Designing a helical minibinder against GreA

A methionine in a surface loop, with two isoleucines nearby, marks a hydrophobic patch on the transcription elongation factor GreA. This patch and its polar surroundings form the site for an 85-residue helical minibinder.

Target sequence: MEKVPMTLRGEQMLRTELERLLKLRPQISEAIAEARELGDLKENAEYHAAREEQGICEAQIRDIEYKLSVAQVIDVTKMENTGKVIFGSTVTLIDVDTDEEKTYQIVGDDEADIKAGRISVSSPIARGLIGKMEGDEVAIQTPGGAKDFEIDRVEYI

Starting binder: SSRLAKEVKELLEKFRELKEEAGGRDEELERKIEEKIKQLEKLLKAAEEVEEGDEELKEARKEFPKLEEAFIEYFDQIYQARASQ

A model of the two together, with the target as the first chain:
């Protein structure tokens, strides 16, 4: 089975959400039972809404269980930091033209959050960074075109 | 030491799985993985057979984090190759 990389934080977040959904499951079942007891047109609408919620909940549970089953969980904080950019590392880039500094953590596809500084391992930026060393100059494809960056610092935090 | 031995066994299984994934696709990477497997087998021997405080065990503890990082490097190479297809 081909594994997909995931951070320790990503695994913990998925397990927390799974736990919430598993607790929600019996509550939805109770709502279905109550809706069936009411009768009439109102009961039919509430019954179908509760059945739809059940379907969404079960699909979310299956999705999380699948993601966890194929996850290669990687905790870079236990590794020796050689300055190499690897999955889970935090990279500070300096735009060579503007001296603007940007910091990104390379995370799994489902963990990406640009506002929090987390980029997907599959993104063009991450693909350009993986395997490089602290101090390397790299050309990265950005929405504004290709830009040159210096890898100022690699941290395993 | 039973703790280090357990960690080495777990990483060894991860490398063996990675070798199977690399097999027939990237001969150089497969060879690098095999070299790490052999290093891990040697470390496992040290972890299981040598007393605490022995120099061989101290060296094994120093080398193990380097092998963990190598796993991520090789895993990244395989994963990026899949994404490029």
């Amino acid at each position: 089975m081909e594994k997909v990389p995931m951070t320790l934080r990503g695994e913990q977040m998925l397990r927390t959400e799974l736990e919430r959904l598993l607790k929600l499951r019996p509550q939805i079942s109770e709502a279905i039972a109550e809706a069936r007891e009411l009768g009439d047109l109102k009961e039919n609408a509430e019954y179908h809404a509760a059945r739809e919620e059940q379907g969404i909940c079960e699909a979310q549970i299956r999705d999380i269980e699948y993601k966890l089953s194929v996850a290669q969980v990687i905790d870079v904080t236990k590794m020796e930091n050689t300055g190499k950019v690897i999955f889970g590392s935090t990279v500070t880039l300096i735009d060579v033209d503007t001296d603007e500094e940007k910091t990104y953590q390379i995370v799994g596809d489902d963990e990406a959050d640009i506002k929090a500084g987390r980029i997907s391992v599959s993104s063009p930026i991450a693909r350009g960074l993986i395997g490089k060393m602290e101090g390397d100059e790299v050309a990265i494809q950005t929405p504004g075109g290709a830009k040159d960056f210096e890898i100022d610092r690699v941290e395993y935090i | 030491s039973s703790r280090l031995a357990k960690e080495v066994k777990e990483l060894l299984e991860k490398f063996r799985e990675l070798k199977e994934e690399a097999g027939g696709r990237d001969e150089e990477l497969e060879r690098k993985i095999e070299e790490k497997i052999k290093q891990l087998e040697k470390l496992l021997k040290a972890a299981e057979e040598v007393e605490e405080g022995d120099e061989e065990l101290k060296e094994a503890r120093k080398e193990f984090p380097k092998l963990e990082e190598a796993f991520i490097e090789y895993f990244d190479q395989i994963y990026q190759a899949r994404a490029s297809q």

All structures and binding effects described here are computed, and none is measured.

The binder meets the target mainly through its third helix. Its Ile72 rests on the patch, formed by target Ile74, Met79 and Ile86, while its Phe75 and Tyr79 lie against the target's N-terminal segment. Each trial makes one or more swaps in the baseline, meaning the best binder so far.

Trial 1. What arginine in place of Lys66 and alanine in place of Glu69 do to predicted binding is weaken it sharply. In the baseline, Lys66 lies against target Glu80, while Glu69 hydrogen-bonds to target Thr82 and Tyr156 and touches Ile86. The variant has no reliable docked structure. Alanine cannot make those hydrogen bonds, but the two swaps cannot be judged separately.

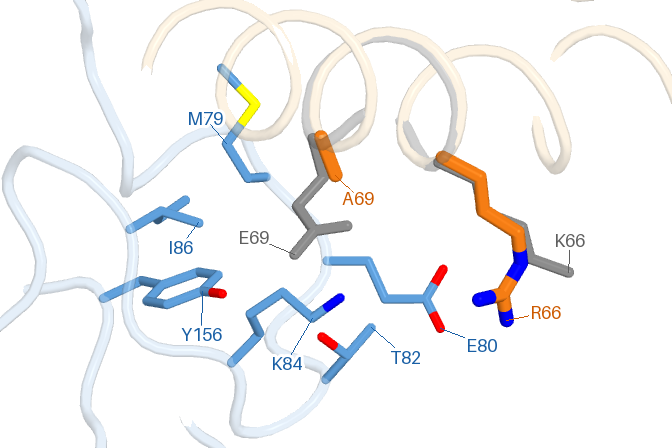
Arg66 and Ala69, overlaid on the baseline pose near target Glu80, Thr82 and Tyr156, with old side chains gray, new ones orange and target residues blue. In every panel, a dashed line is a polar contact in that particular model; the text counts only contacts that most of the models share.

Trial 2. With glutamine in place of Lys66 and aspartate in place of Glu69, predicted affinity falls steeply. Again no credible complex emerges. Glutamine removes a positive charge beside target Glu80, and aspartate keeps its negative charge on a shorter arm that may not reach target Thr82 and Tyr156. Either could be responsible.

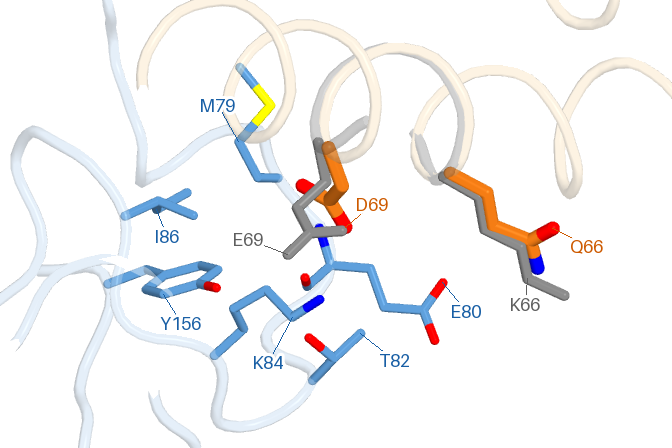
Gln66 and Asp69, overlaid on the baseline pose near target Glu80, Thr82 and Tyr156.

Trial 3. The reading on leucine in place of Glu68 is a probable large loss in affinity. Glu68 lies against target Met79, which would seem a suitable neighbor for leucine, yet the variant cannot be placed with confidence. The contacts do not explain this result.

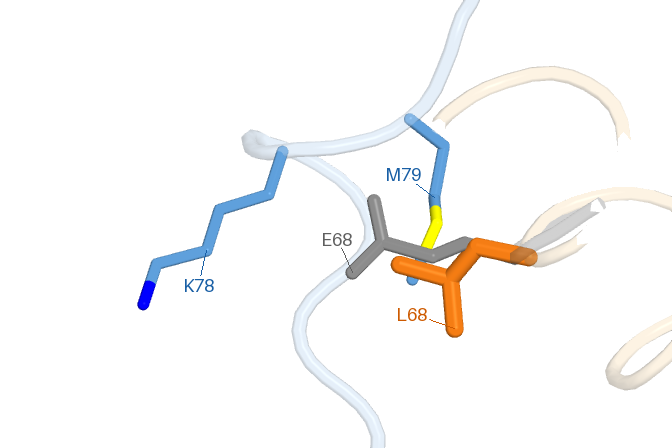
Leu68, overlaid on the baseline pose beside target Lys78 and Met79.

Trial 4. Methionine in place of Tyr79 is expected to weaken binding greatly. The tyrosine packs against target Val4, Pro5 and Val121 and hydrogen-bonds to Asp109. Methionine has neither a flat ring nor a hydroxyl, which may be why it yields no dependable pose.

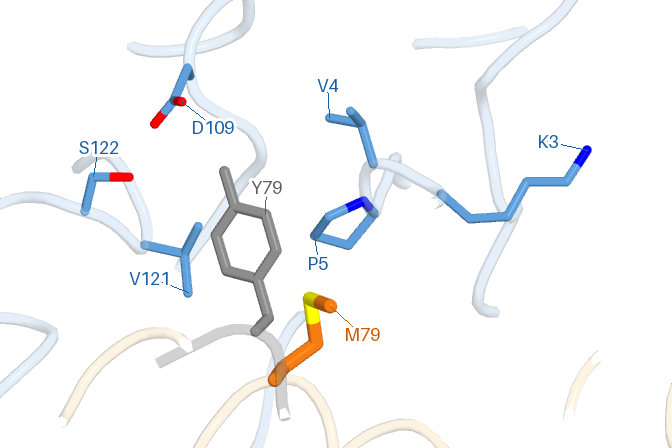
Methionine in place of Tyr79, among target Val4, Pro5, Asp109 and Val121.

Trial 5. The variant with methionine in place of Glu68 and valine in place of Phe75 has much lower computed affinity. Its position on the target is uncertain. Phe75 spans target Lys3, Val4, Pro5 and Gln72, a surface that valine is probably too small to cover, although the swap beside target Met79 may also contribute.

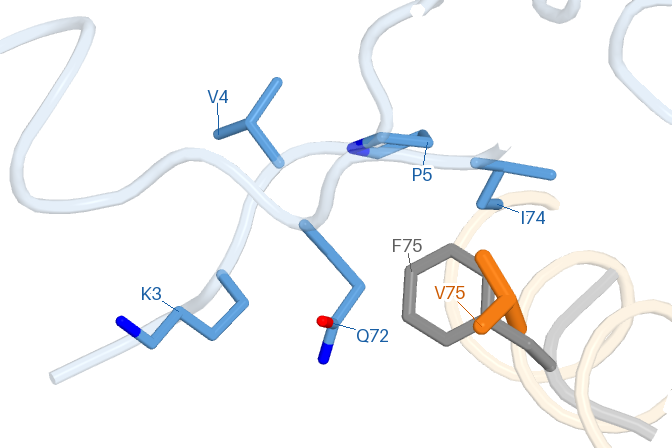
Valine in place of Phe75, near target Lys3, Val4, Pro5 and Gln72.

Trial 6. For tryptophan in place of both Ile72 and Tyr79, the forecast is a severe loss in affinity. No convincing docking remains. Both original residues already fit against several target side chains, so the bulky indole rings may crowd the hydrophobic patch, the surface around target Pro5, or both.

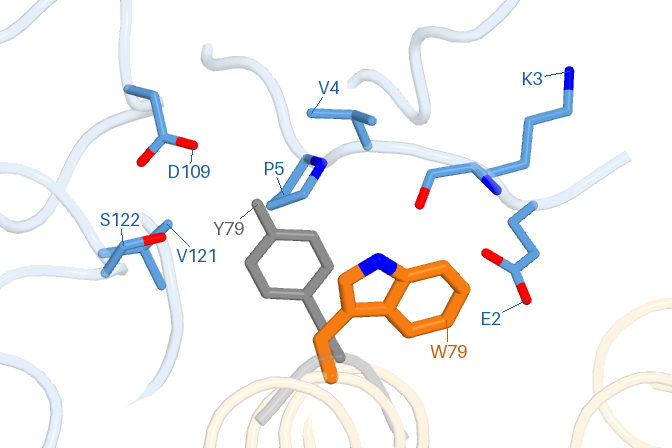
Trp79, overlaid on the baseline pose near target Val4, Pro5, Asp109 and Val121.

Trial 7. What asparagine in place of Glu69 does to predicted binding is strengthen it greatly. The contacts with target Thr82, Tyr156 and Ile86 give way to a hydrogen bond with the backbone of target Glu80, and binder Lys66 no longer lies against that residue. A neutral amide can donate a hydrogen bond, as a carboxylate cannot, and may sit more comfortably near an acidic residue. Asn69 enters the baseline.

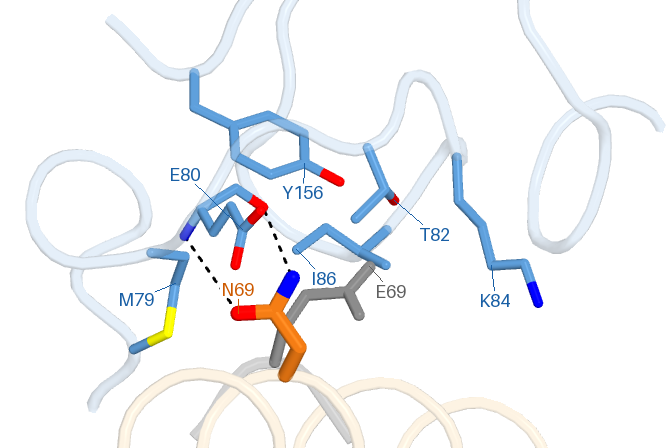
Asparagine in place of Glu69, near target Glu80, Thr82, Ile86 and Tyr156.

Trial 8. With histidine in place of Tyr79, modelled affinity drops sharply. The baseline tyrosine touches target Pro5 and Val121 and bonds to Asp109, whereas the variant finds no trustworthy pose. Histidine is aromatic but shorter and more polar, so a ring alone seems insufficient.

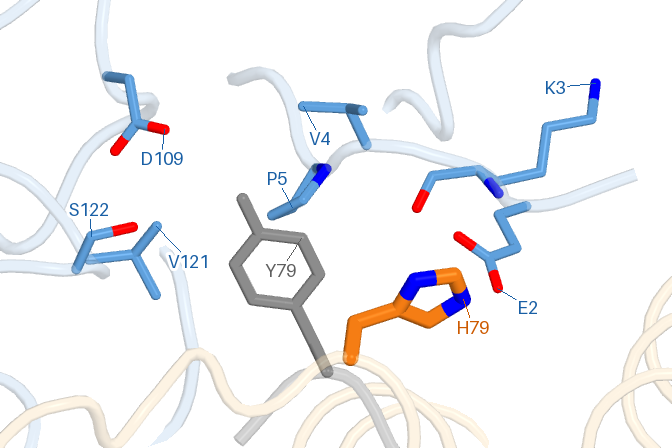
His79, overlaid on the baseline pose near target Pro5, Asp109 and Val121.

Trial 9. Leucine in place of Ile72, together with tyrosine in place of Asp76, probably brings a large loss in affinity. Leu72 keeps target Ile74 and Ile86 but misses Met79. Tyr76 still touches target Ile130 but loses Phe87, including the hydrogen bond to its backbone. Binder Glu68 and Glu73 also lose their packing against target Met79 and Lys84, respectively. The damage is spread along the helix and cannot be assigned to one swap.

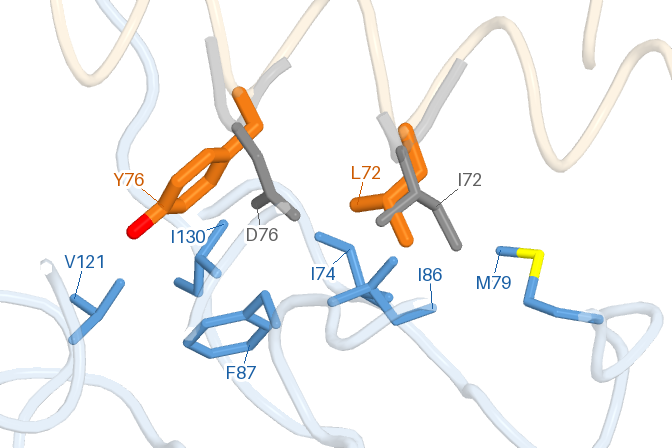
Leu72 and Tyr76, facing target Ile74, Met79, Ile86, Phe87 and Ile130.

Trial 10. Methionine in place of Ile72 is predicted to weaken binding. It touches the same three residues of the patch. Elsewhere, binder Asn69 gains packing against target Glu80, and binder Glu68 leaves target Met79. These contacts hardly explain the loss, though a flexible chain may fit the patch less snugly than a branched one.

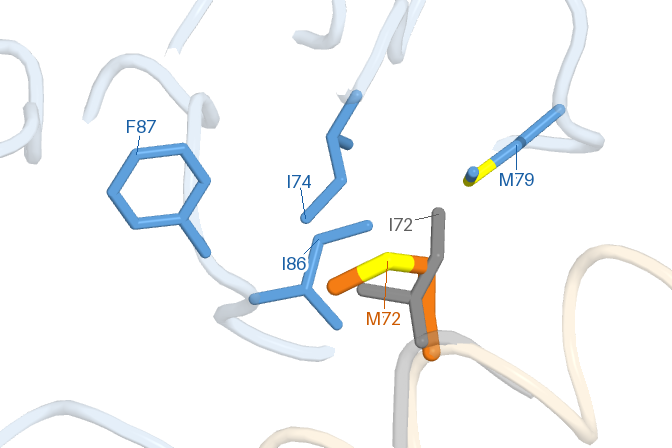
Methionine in place of Ile72, against target Ile74, Met79 and Ile86.

Trial 11. For the variant with histidine in place of both Asn69 and Arg82, computed affinity decreases greatly. No binding mode can be assigned with confidence. Two sets of interactions are at risk: the bond from Asn69 to the backbone of target Glu80, and Arg82's salt bridge to target Glu2 and bond to the Lys3 backbone. Histidine, shorter than arginine and mostly neutral, is unlikely to reproduce the second set, but either swap may matter.

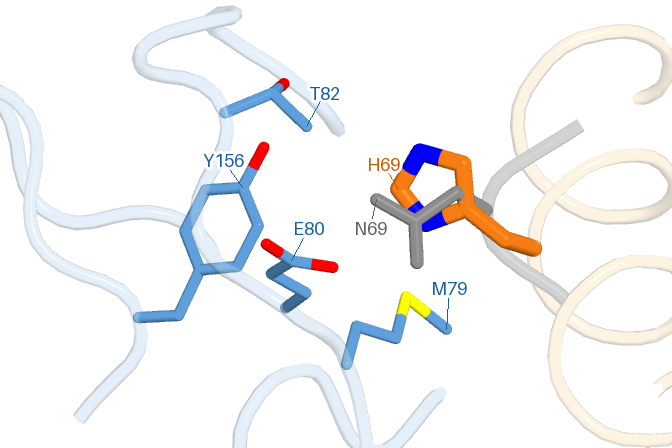
Histidine in place of Asn69, near target Met79, Glu80, Thr82 and Tyr156.

Trial 12. The reading on serine in place of Glu68 is probably no real difference in affinity. Serine only grazes target Met79, while binder Asn69 gains packing against target Glu80. The glutamate thus appears dispensable in this background. The baseline stays unchanged.

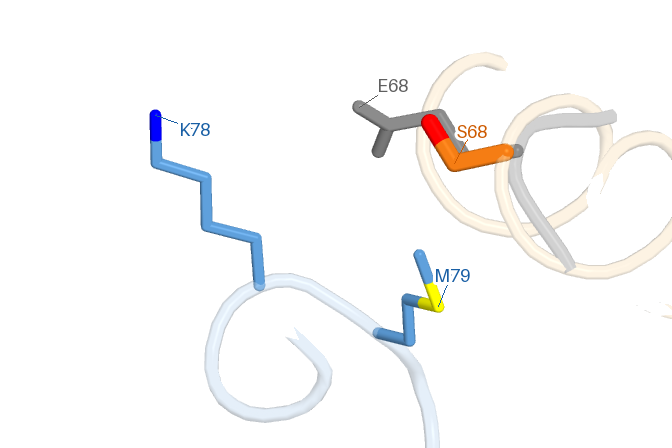
Serine in place of Glu68, beside target Lys78 and Met79.

Trial 13. What arginine in place of Glu68 and glutamate in place of Asp76 do to modelled binding is weaken it severely. The complex is no longer well defined. Arginine brings a positive charge near target Lys78, and glutamate's extra methylene may misplace the carboxylate that bonds to the backbone of target Phe87. Neither explanation is tested alone.

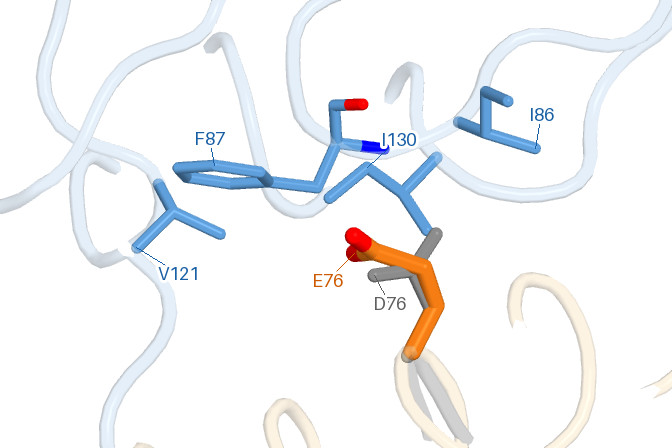
Glu76, overlaid on the baseline pose near target Ile86, Phe87 and Ile130.

Trial 14. With glutamine in place of Glu17 and leucine in place of Glu68, predicted affinity increases. Residue 17, in the first helix, only brushes target Lys3 before and after. Residue 68 trades target Met79 for Lys78, whose long hydrocarbon stem can accommodate leucine, and binder Asn69 packs against target Glu80. The same leucine fares badly in trial 3, so its effect may depend on Asn69, Gln17 or both. Both swaps are carried forward.

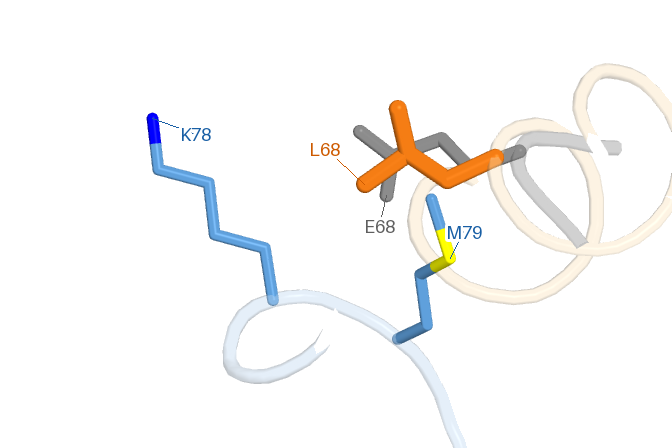
Leucine in place of Glu68, beside target Lys78 and Met79.

Trial 15. For leucine in place of Ala83, the forecast is a gain in affinity. Alanine makes no lasting contact, whereas leucine reaches target Ser122 and Arg127. Binder Gln80 now hydrogen-bonds to that arginine through both backbone and side chain, and binder Ser84 adds another bond. Leucine may steady the arginine where these polar groups can meet it. Leu83 joins the baseline.

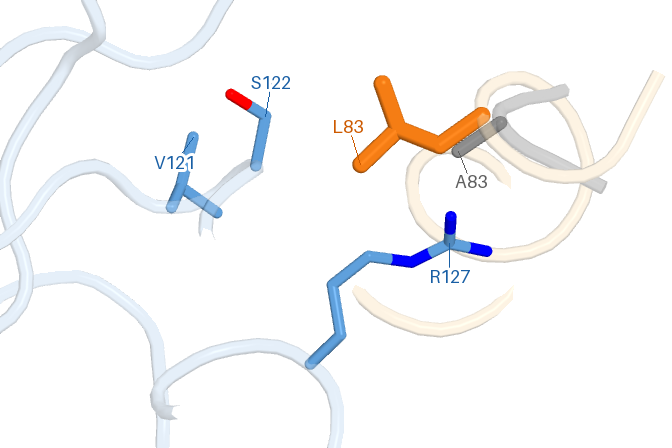
Leucine in place of Ala83, near target Val121, Ser122 and Arg127.

Trial 16. Tryptophan in place of Gln80 is expected to weaken binding greatly. It still lies against target Arg127, but glutamine's hydrogen bonds disappear, and binder Leu83 and Ser84 lose their contacts with the arginine too. The large ring apparently disrupts the whole cluster.

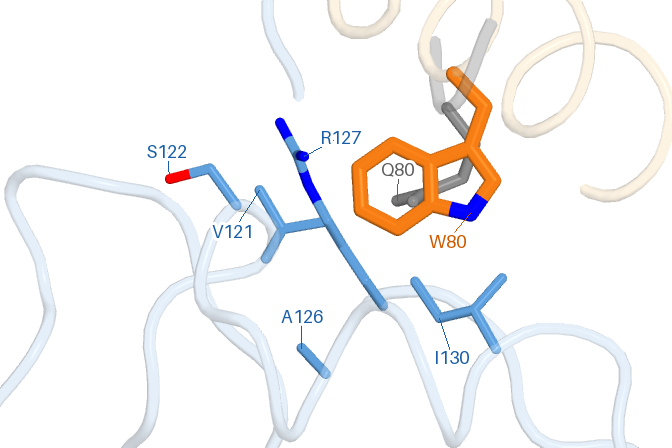
Tryptophan in place of Gln80, near target Ser122, Arg127 and Ile130.

Trial 17. With asparagine in place of Ile72, computed affinity decreases. The side chain still touches target Ile74, Met79 and Ile86. Burying an amide among these nonpolar residues probably costs it hydrogen bonds to water with little in return.

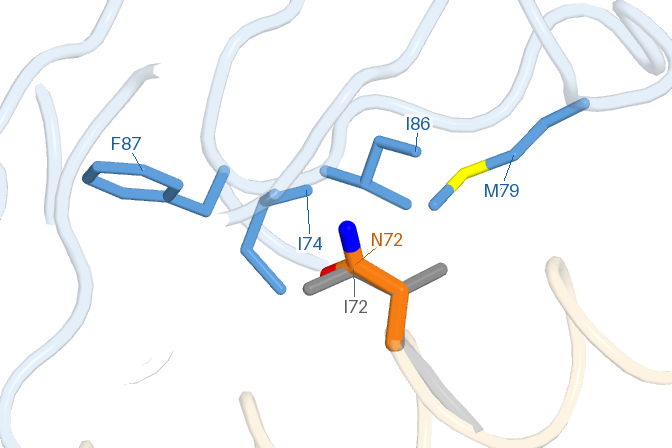
Asparagine in place of Ile72, against target Ile74, Met79 and Ile86.

The best design overall comes from trial 15 and carries Gln17, Leu68, Asn69 and Leu83. It is predicted to bind far better than the starting design, and its modelled interface is well defined.

Final binder: SSRLAKEVKELLEKFRQLKEEAGGRDEELERKIEEKIKQLEKLLKAAEEVEEGDEELKEARKEFPKLLNAFIEYFDQIYQARLSQ

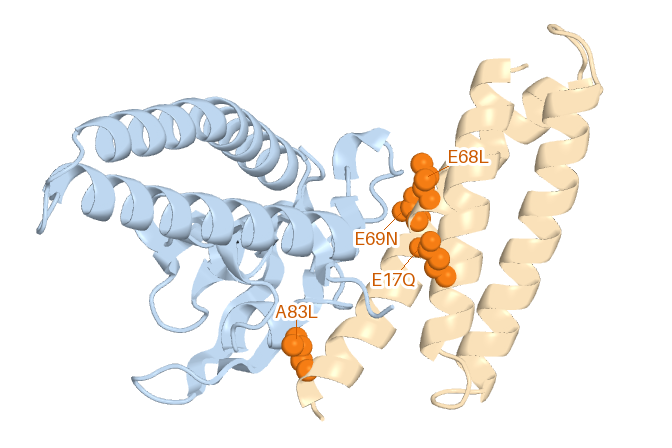
The final complex, with the target pale blue, the binder pale orange and the side chains that differ from the start as orange spheres.

Against GreA, the predictions favor a helix with a closely fitted hydrophobic center and precise polar contacts on either side. In the binder, position 72 prefers isoleucine on the patch of target Ile74, Met79 and Ile86. Position 79 prefers tyrosine against target Pro5 and Val121, although its bond to Asp109 is absent from the final model. At position 69, a short neutral amide suits the backbone of target Glu80. Leucine at 83, with Gln80 and Ser84, engages target Arg127.

The predictions also support keeping binder Phe75 over target Pro5, Asp76 at the backbone of target Phe87, and Arg82 beside target Glu2, though these are changed only in paired swaps. Position 68 depends on context, accepting serine or leucine in designs that carry Asn69. The swaps to avoid are flexible or polar replacements for Ile72, methionine or histidine for Tyr79, and a bulky ring for Gln80.